The binder covers a surface near the C-terminus of a bacterial PD(D/E)XK endonuclease domain-containing protein, where a helix, neighbouring strands and loops present a mix of aromatic and charged side chains. The binder is a 117-residue nanobody (VHH), numbered sequentially along the chain rather than by an antibody scheme. Nothing here is measured: all structures and effects on binding are computed.

Target sequence: MPTRQTKTIETTHQAMKNTAYENIVKGWLMQDGWQVFSPELDHGHQTDVLISDGDRYYRIQVKTVESKSKEHTVDRMWKDDNSIDAVVYFAHNSDWGLVAPAFKEKKRTLGHPDHFSFSKFSPKEFLAAFHSIPNG

Starting design: DVQLVESGGGVVQPGGSLRLSCVASGYYFSRYSMGWYRQAPGKEREKVAHIFTDGSAEYADSAKGRFTISRDESKNTVYLQMNSLRPEDTAAYYCRALYKFGRGDYWGQGTLVTVSS

Each trial mutates the working design, the best predicted binder so far, which changes only when a variant improves on it.

Trial 1 changes the binder's CDR3: phenylalanine 101 to asparagine, glycine 102 to serine and arginine 103 to isoleucine. Phe101 lies against target Tyr58, Ile60, Asp85, Ala86, Phe130 and Ile133, Gly102 grazes the target's tail, and Arg103 forms salt bridges with target Asp53 and Asp55. Of the two, the working design is predicted to be by far the better binder. The variant has no reliable placement, plausibly because it loses an aromatic anchor and charge pairing together.

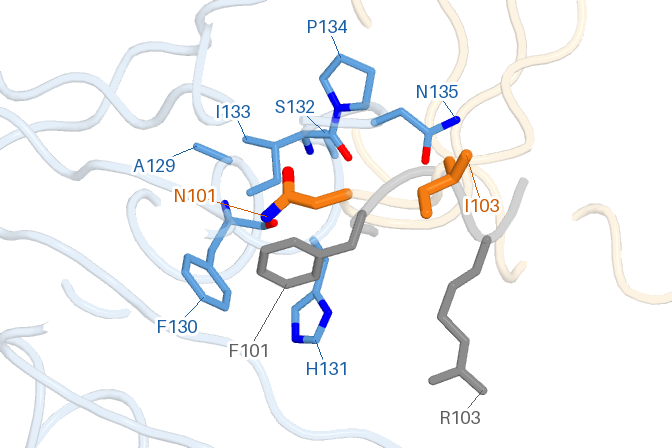
Phenylalanine 101 to asparagine and arginine 103 to isoleucine, overlaid on the earlier pose near target residues Ala129 to Asn135, with old side chains gray, new ones orange and the target blue. Here and below, any dashes link polar atoms that lie close in one sampled model; the text goes by what most predictions agree on, which may be fewer bonds.

Trial 2 takes glutamate 58 to glutamine in CDR2 and lysine 100 to phenylalanine in CDR3. Glu58 hydrogen-bonds to the backbone of target Ser117; Lys100 contacts target Trp34 and His131 and pairs with Asp53. With these mutations, predicted binding gets better, and both are carried forward. Gln58 keeps its hydrogen bond, while Phe100 gives up the salt bridge but adds target Tyr58 and Phe130. A ring may suit this aromatic patch, though neither mutation is tested alone.

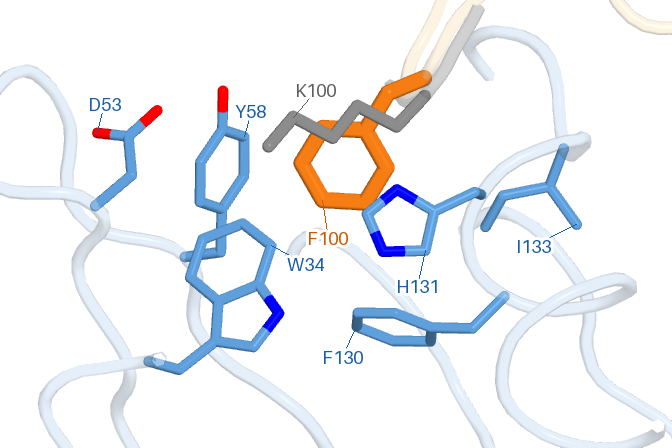
Lysine 100 to phenylalanine, with target Trp34, Asp53, Tyr58, Phe130 and His131.

Trial 3 combines glutamine 58 to glutamate, phenylalanine 100 to isoleucine and glycine 102 to aspartate. Gln58 bonds to target Ser117, Phe100 occupies the aromatic patch, and Gly102 brushes target Ile133, Pro134 and Asn135. Bearing these substitutions, the binder is expected to bind much less strongly. No credible complex emerges. Since the starting design accommodates Glu58, suspicion falls on the branched isoleucine or the new CDR3 charge.

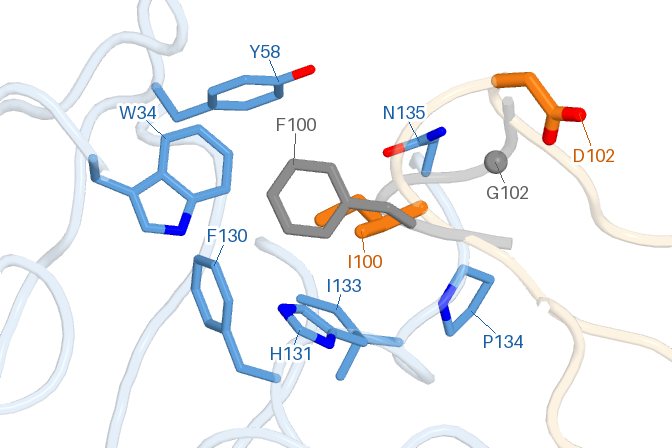
Phenylalanine 100 to isoleucine and glycine 102 to aspartate, with target Trp34, Tyr58, Phe130 and Pro134.

Trial 4 pairs phenylalanine 52 to tyrosine in CDR2 with leucine 98 to valine in CDR3. Both original residues rest against target Phe116; Phe52 also meets Ala128 and Ser132, and Leu98 meets Pro134. The pair amounts to a large downgrade in predicted binding. Tyr52 gains a hydrogen bond to the target Ser117 backbone, but binder Gln58 loses its own, and the salt bridge from binder Asp54 to target Lys124 disappears. The shorter Val98 no longer reaches Phe116, so looser packing may contribute.

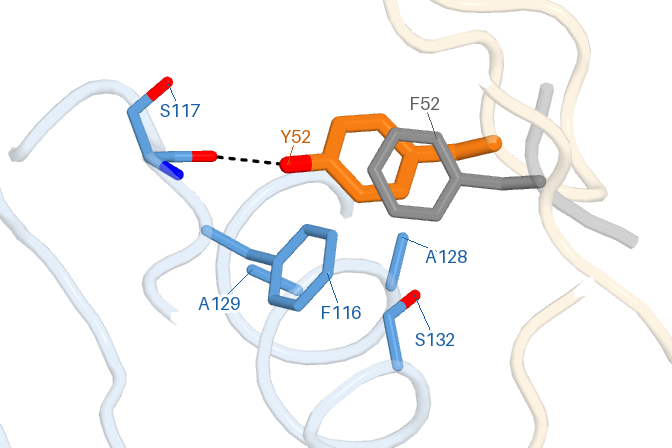
Phenylalanine 52 to tyrosine, with target Phe116, Ser117, Ala128 and Ser132.

Trial 5 introduces leucine 98 to tyrosine, tyrosine 99 to glutamate and phenylalanine 101 to tyrosine. Leu98 sits between target Phe116 and Pro134, Tyr99 skims His131 and Ile133, and Phe101 spans the patch from Tyr58 to Ile133. Swapping these in leaves a far weaker predicted binder. Its position on the target is uncertain; crowding at 98 or the charge at 99 could be responsible.

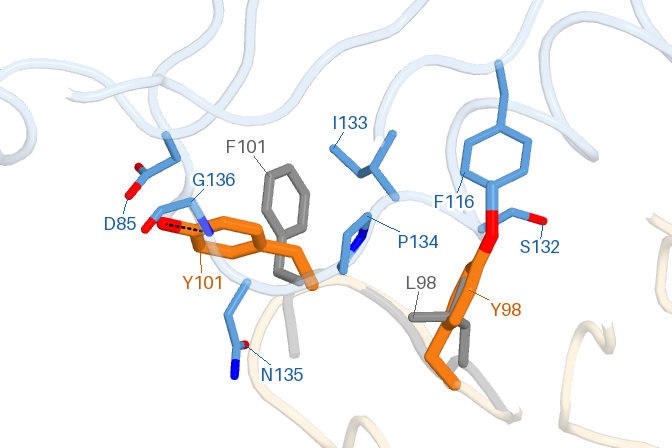
Phenylalanine 101 to tyrosine and leucine 98 to tyrosine, with target Asp85, Phe116, Ile133 and Pro134.

Trial 6 changes serine 33 to threonine in CDR1 and phenylalanine 101 to asparagine. Ser33 hydrogen-bonds to target Ser132, and Phe101 supplements its side-chain contacts with a backbone bond to target Ile133. The predicted effect is that binding gets much weaker. Thr33 preserves its hydrogen bond, whereas Asn101 retains only target Tyr58, suggesting that a small amide cannot replace the ring.

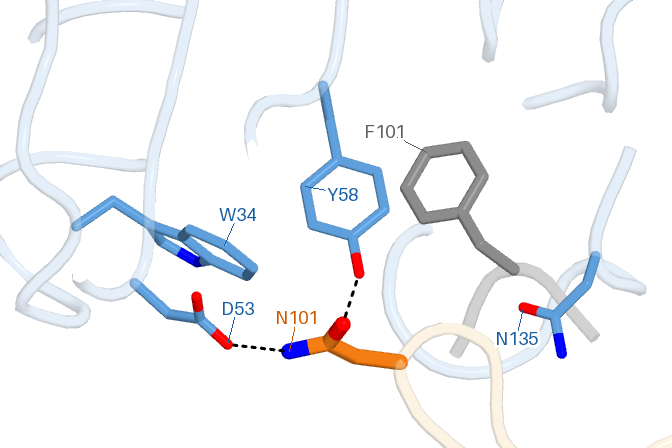
Phenylalanine 101 to asparagine, with the old binder overlaid on the new pose, near target Trp34, Asp53, Tyr58 and Asn135.

Trial 7 takes serine 33 to tryptophan and glycine 102 to isoleucine. Both originals are small, the first bonded to target Ser132 and the second lightly touching the tail. Between working design and variant, the prediction strongly favors the working design. The variant cannot be placed with confidence, perhaps because tryptophan is too bulky beside the target helix.

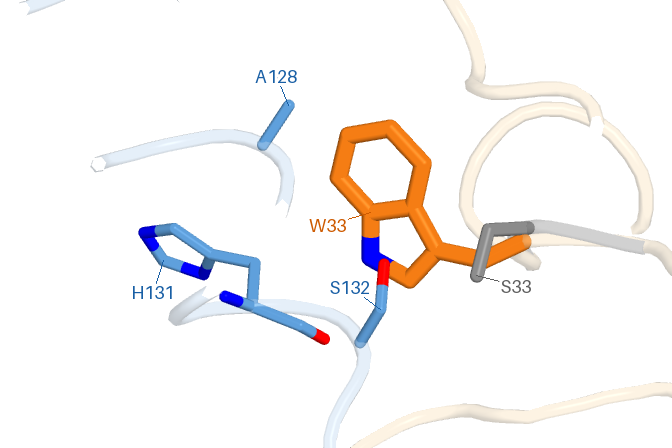
Serine 33 to tryptophan, overlaid on the earlier pose near target Ala128, His131 and Ser132.

Trial 8 combines leucine 98 to proline and phenylalanine 100 to leucine. Leu98 contacts target Phe116 and Pro134, while Phe100 fills the aromatic patch and bonds to the His131 backbone. Here, computed binding gets far worse. Pro98 misses Phe116, and Leu100 moves to target Ile133 and Pro134, its backbone bond switching to Ile133. The loop appears to slip out of register, and new contacts from binder Tyr37 and Asp105 do not compensate.

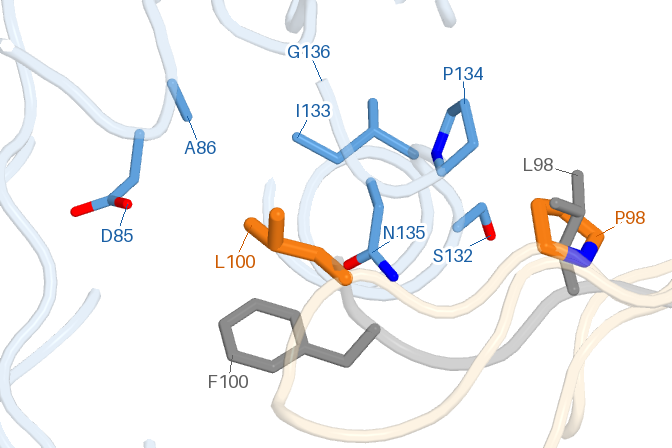
Phenylalanine 100 to leucine and leucine 98 to proline, with target Ser132, Ile133 and Pro134.

Trial 9 changes serine 33 to glutamine and phenylalanine 101 to tryptophan. Ser33 bonds to target Ser132, and Phe101 nestles among Tyr58, Ala86, Phe130 and Ile133. So substituted, the binder is predicted to bind far less strongly. No dependable pose results. Both replacements are larger, and either might overfill its site.

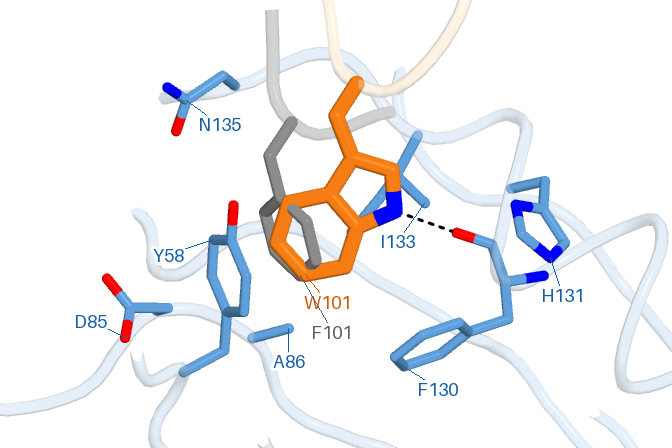
Phenylalanine 101 to tryptophan, with target Tyr58, Asp85, Ala86, Phe130 and Ile133.

Trial 10 pairs serine 33 to alanine with phenylalanine 100 to methionine. Ser33 offers its hydroxyl to target Ser132; Phe100 contacts Trp34, Tyr58, Phe130 and His131. The pair is roughly neutral for predicted binding and is not retained. Ala33 loses the hydrogen bond, but binder His50 now makes one to Ser132. Met100 keeps Trp34, His131 and the backbone bond, while binder Phe101 regains target Ile60. These small gains may offset the losses.

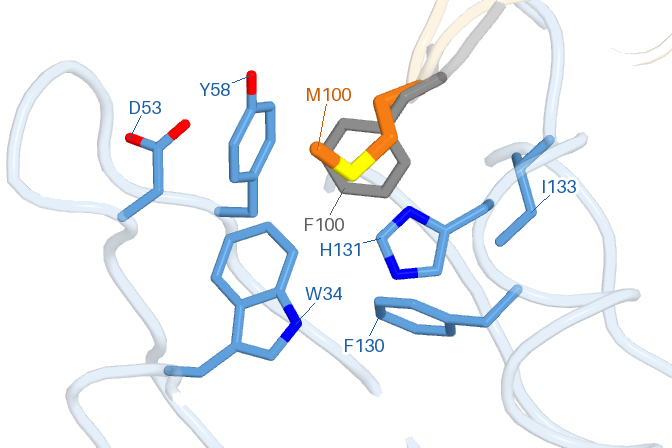
Phenylalanine 100 to methionine, with target Trp34, Tyr58, Phe130 and His131.

Trial 11 makes a single mutation, phenylalanine 101 to tyrosine, in the ring that contacts target Tyr58, Asp85, Ala86, Phe130 and Ile133. Swapping it in leaves an about equally good binder in the model, so Phe101 stays. Tyr101 hydrogen-bonds to Asp85, meets Asn135 and keeps the Ile133 backbone bond, but leaves Ala86 and Phe130. Polar contact seemingly repays lost burial, which points to the other mutations as the trouble in trial 5.

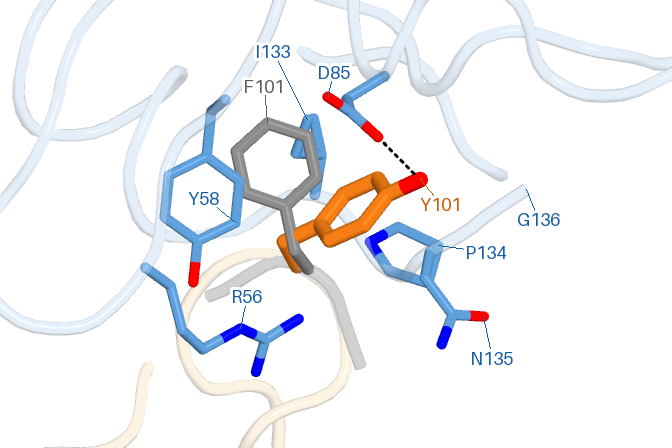
Phenylalanine 101 to tyrosine, with target Tyr58, Asp85, Ile133 and Asn135.

Trial 12 changes histidine 50 to leucine, at a CDR2 position resting against target Phe116. Binding is predicted to become much weaker. Leu50 still touches Phe116, but the binder's framework Lys47 no longer does. The contacts explain little of so large a loss; histidine's flat, polar ring may organize this spot better than a branched chain.

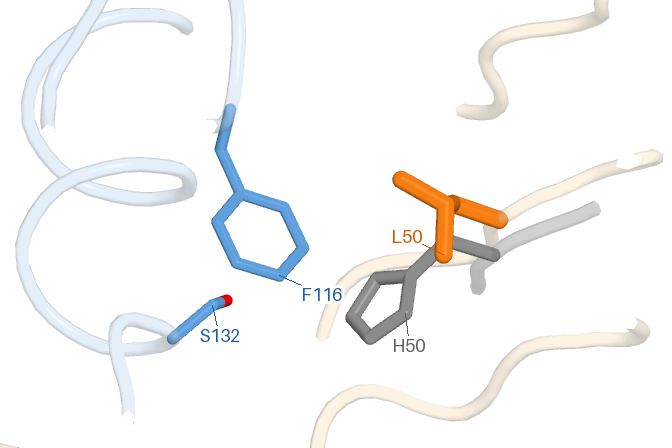
Histidine 50 to leucine, with target Phe116 and Ser132.

Trial 13 takes phenylalanine 100 to proline, replacing the residue that meets the target's aromatic patch and bonds to the His131 backbone. Of the two designs, the variant is the better predicted binder, and it becomes the working design. Pro100 touches only His131 and, lacking an amide hydrogen, makes no backbone bond; the binder's Asp54 salt bridge also goes. However, binder Phe52 gains target Ala129, Phe101 gains Ile60, and Asp105 bonds to the Asn135 backbone. Proline may stiffen the loop in a shape that seats its neighbours well.

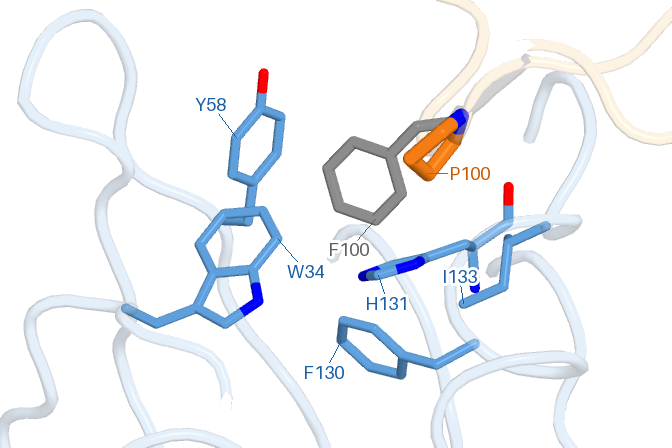
Phenylalanine 100 to proline, with target Trp34, Tyr58, Phe130 and His131.

Trial 14 combines leucine 98 to glycine, phenylalanine 101 to isoleucine and arginine 103 to phenylalanine. Leu98 contacts target Phe116, Ser132 and Pro134, Phe101 now extends to Trp34 and Ile60, and Arg103 pairs with Asp53 and Asp55. With this set, modelled binding gets much worse. No convincing complex forms, probably because several supports are removed at once.

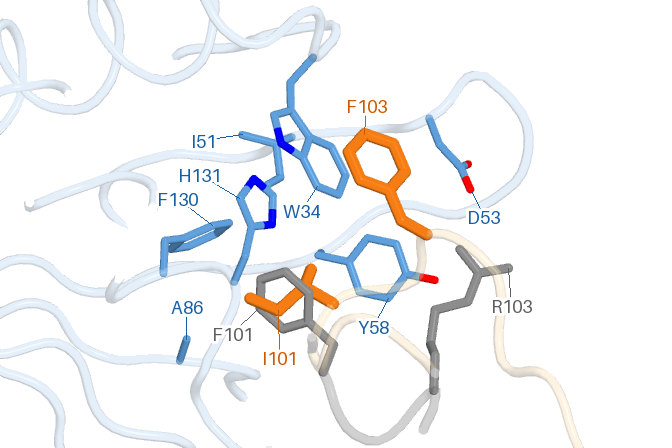
Phenylalanine 101 to isoleucine and arginine 103 to phenylalanine, with target Trp34, Asp53, Tyr58 and Phe130.

Trial 15 introduces tyrosine 99 to histidine, phenylalanine 101 to leucine and arginine 103 to asparagine. Tyr99 only grazes the target, Phe101 is extensively engaged, and Arg103 holds its salt bridges. Bearing these mutations, the binder is computed to bind far less strongly. His99 remains peripheral, Leu101 keeps target Trp34, Tyr58 and Phe130 but loses the Ile133 backbone bond, and Asn103 bonds to target Arg56 instead of the aspartates. Losses at 101 and 103 may both matter.

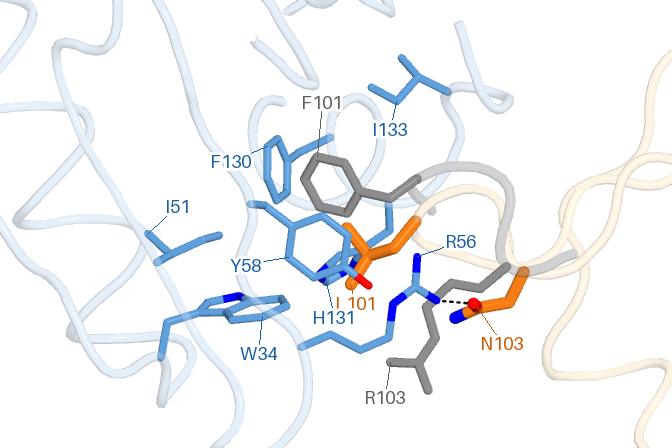
Phenylalanine 101 to leucine and arginine 103 to asparagine, with target Trp34, Arg56, Tyr58 and Phe130.

Trial 16 changes leucine 98 to arginine and glycine 102 to arginine. Both positions adjoin target Pro134, and Leu98 also covers Phe116. This is a steep downgrade in expected binding. The variant finds no trustworthy pose; a long, charged side chain probably suits the largely nonpolar site at 98 poorly.

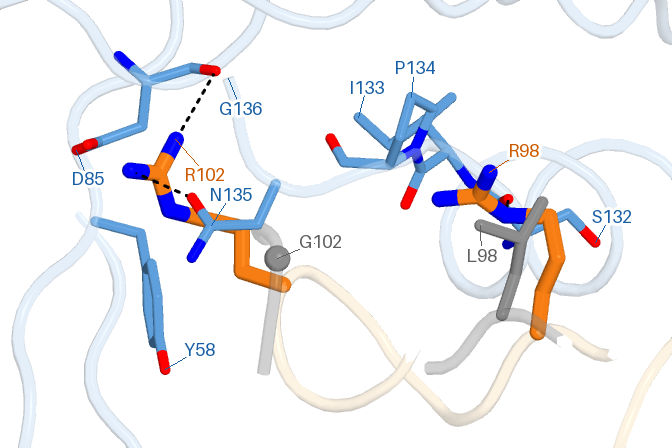
Leucine 98 to arginine and glycine 102 to arginine, with target Ser132, Ile133, Pro134 and Asn135.

Trial 17 changes tyrosine 99 to asparagine, proline 100 to phenylalanine and glycine 102 to leucine. Tyr99 and Gly102 make only glancing contact, and Pro100 touches target His131. Swapping these in gives a stronger predicted binder, and all are carried forward. Asn99 hydrogen-bonds to His131. Phe100 restores the His131 backbone bond and reaches target Tyr58, Asp85, Phe130, Ile133 and Asn135, taking over part of the site held by binder Phe101. Leu102 has no persistent contact, and the binder's Asp54 salt bridge returns. Because proline outperformed phenylalanine earlier, the gain probably reflects a rearranged loop, with no single mutation shown to be responsible.

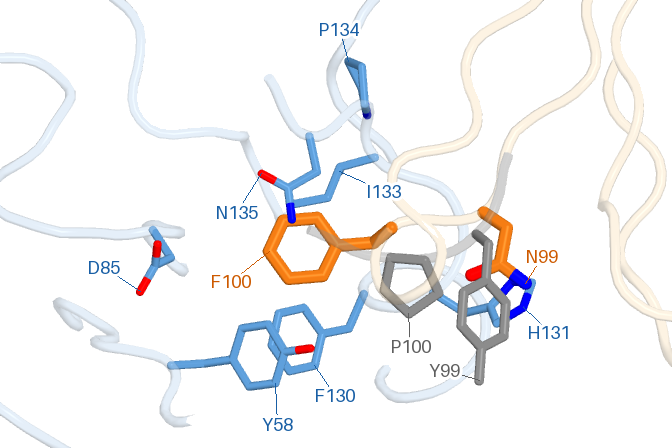
Proline 100 to phenylalanine and tyrosine 99 to asparagine, with target Tyr58, Asp85, Phe130, His131 and Asn135.

Trial 18 combines arginine 96 to tryptophan, phenylalanine 100 to serine and phenylalanine 101 to aspartate. Arg96 forms a salt bridge with target Asp114, and the two rings share the patch around Tyr58 and Phe130. The predicted effect is that binding gets far weaker. The variant has no reliable placement, consistent with stripping out both aromatic anchors and a charge pair.

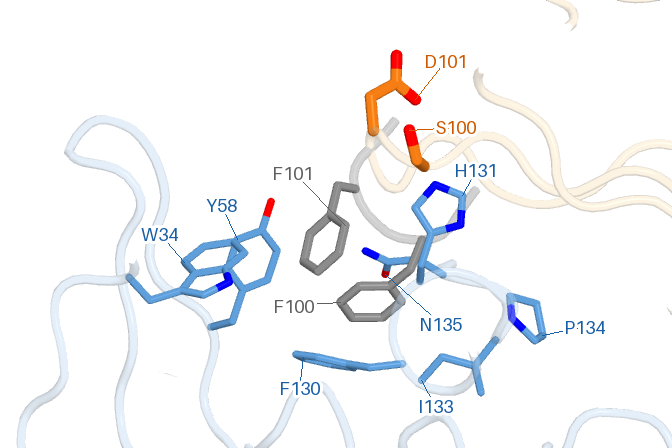
Phenylalanine 100 to serine and phenylalanine 101 to aspartate, overlaid on the earlier pose near target Trp34, Tyr58, Phe130 and His131.

The best design overall comes from trial 17 and differs from the start by Gln58, Asn99, Phe100 and Leu102. Its modelled interface is confident, and it is predicted to bind far better than the starting design.

Final design: DVQLVESGGGVVQPGGSLRLSCVASGYYFSRYSMGWYRQAPGKEREKVAHIFTDGSAQYADSAKGRFTISRDESKNTVYLQMNSLRPEDTAAYYCRALNFFLRGDYWGQGTLVTVSS

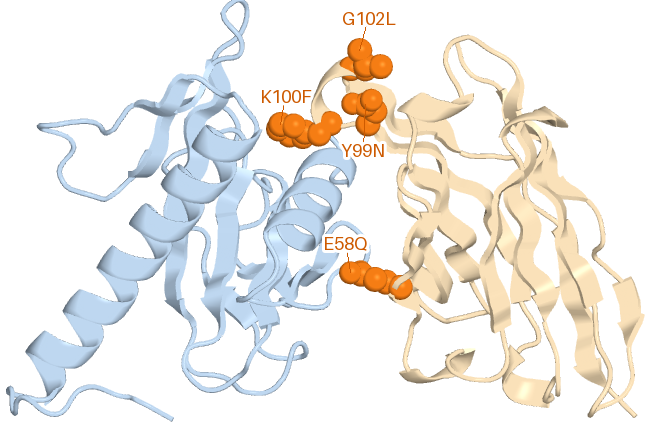
The whole final complex, with the target pale blue, the binder pale orange and side chains that differ from the start as orange spheres.

The predictions favor a binder that covers two hydrophobic areas of this target. The patch of target Trp34, Tyr58, Phe130 and His131 prefers an aromatic ring at binder position 101, phenylalanine or, in the one loop context where it is tested alone, tyrosine. Position 100 depends on its neighbours: proline works, as does phenylalanine, best alongside Asn99 and Leu102. Target Phe116 is best enclosed by binder Lys47, His50, Phe52 and Leu98.

Around these areas, the favored design keeps a small residue at 33 beside target Ser132, and makes polar links from binder Asp54 to target Lys124, Gln58 to Ser117, Arg96 to Asp114, Asn99 to His131 and Arg103 to Asn135. The predictions argue against leucine at 50 and, less firmly because the mutations come in groups, against bulk at 33, any tested replacement of Leu98 or Arg103, a charge at 102, and nonaromatic side chains at 101.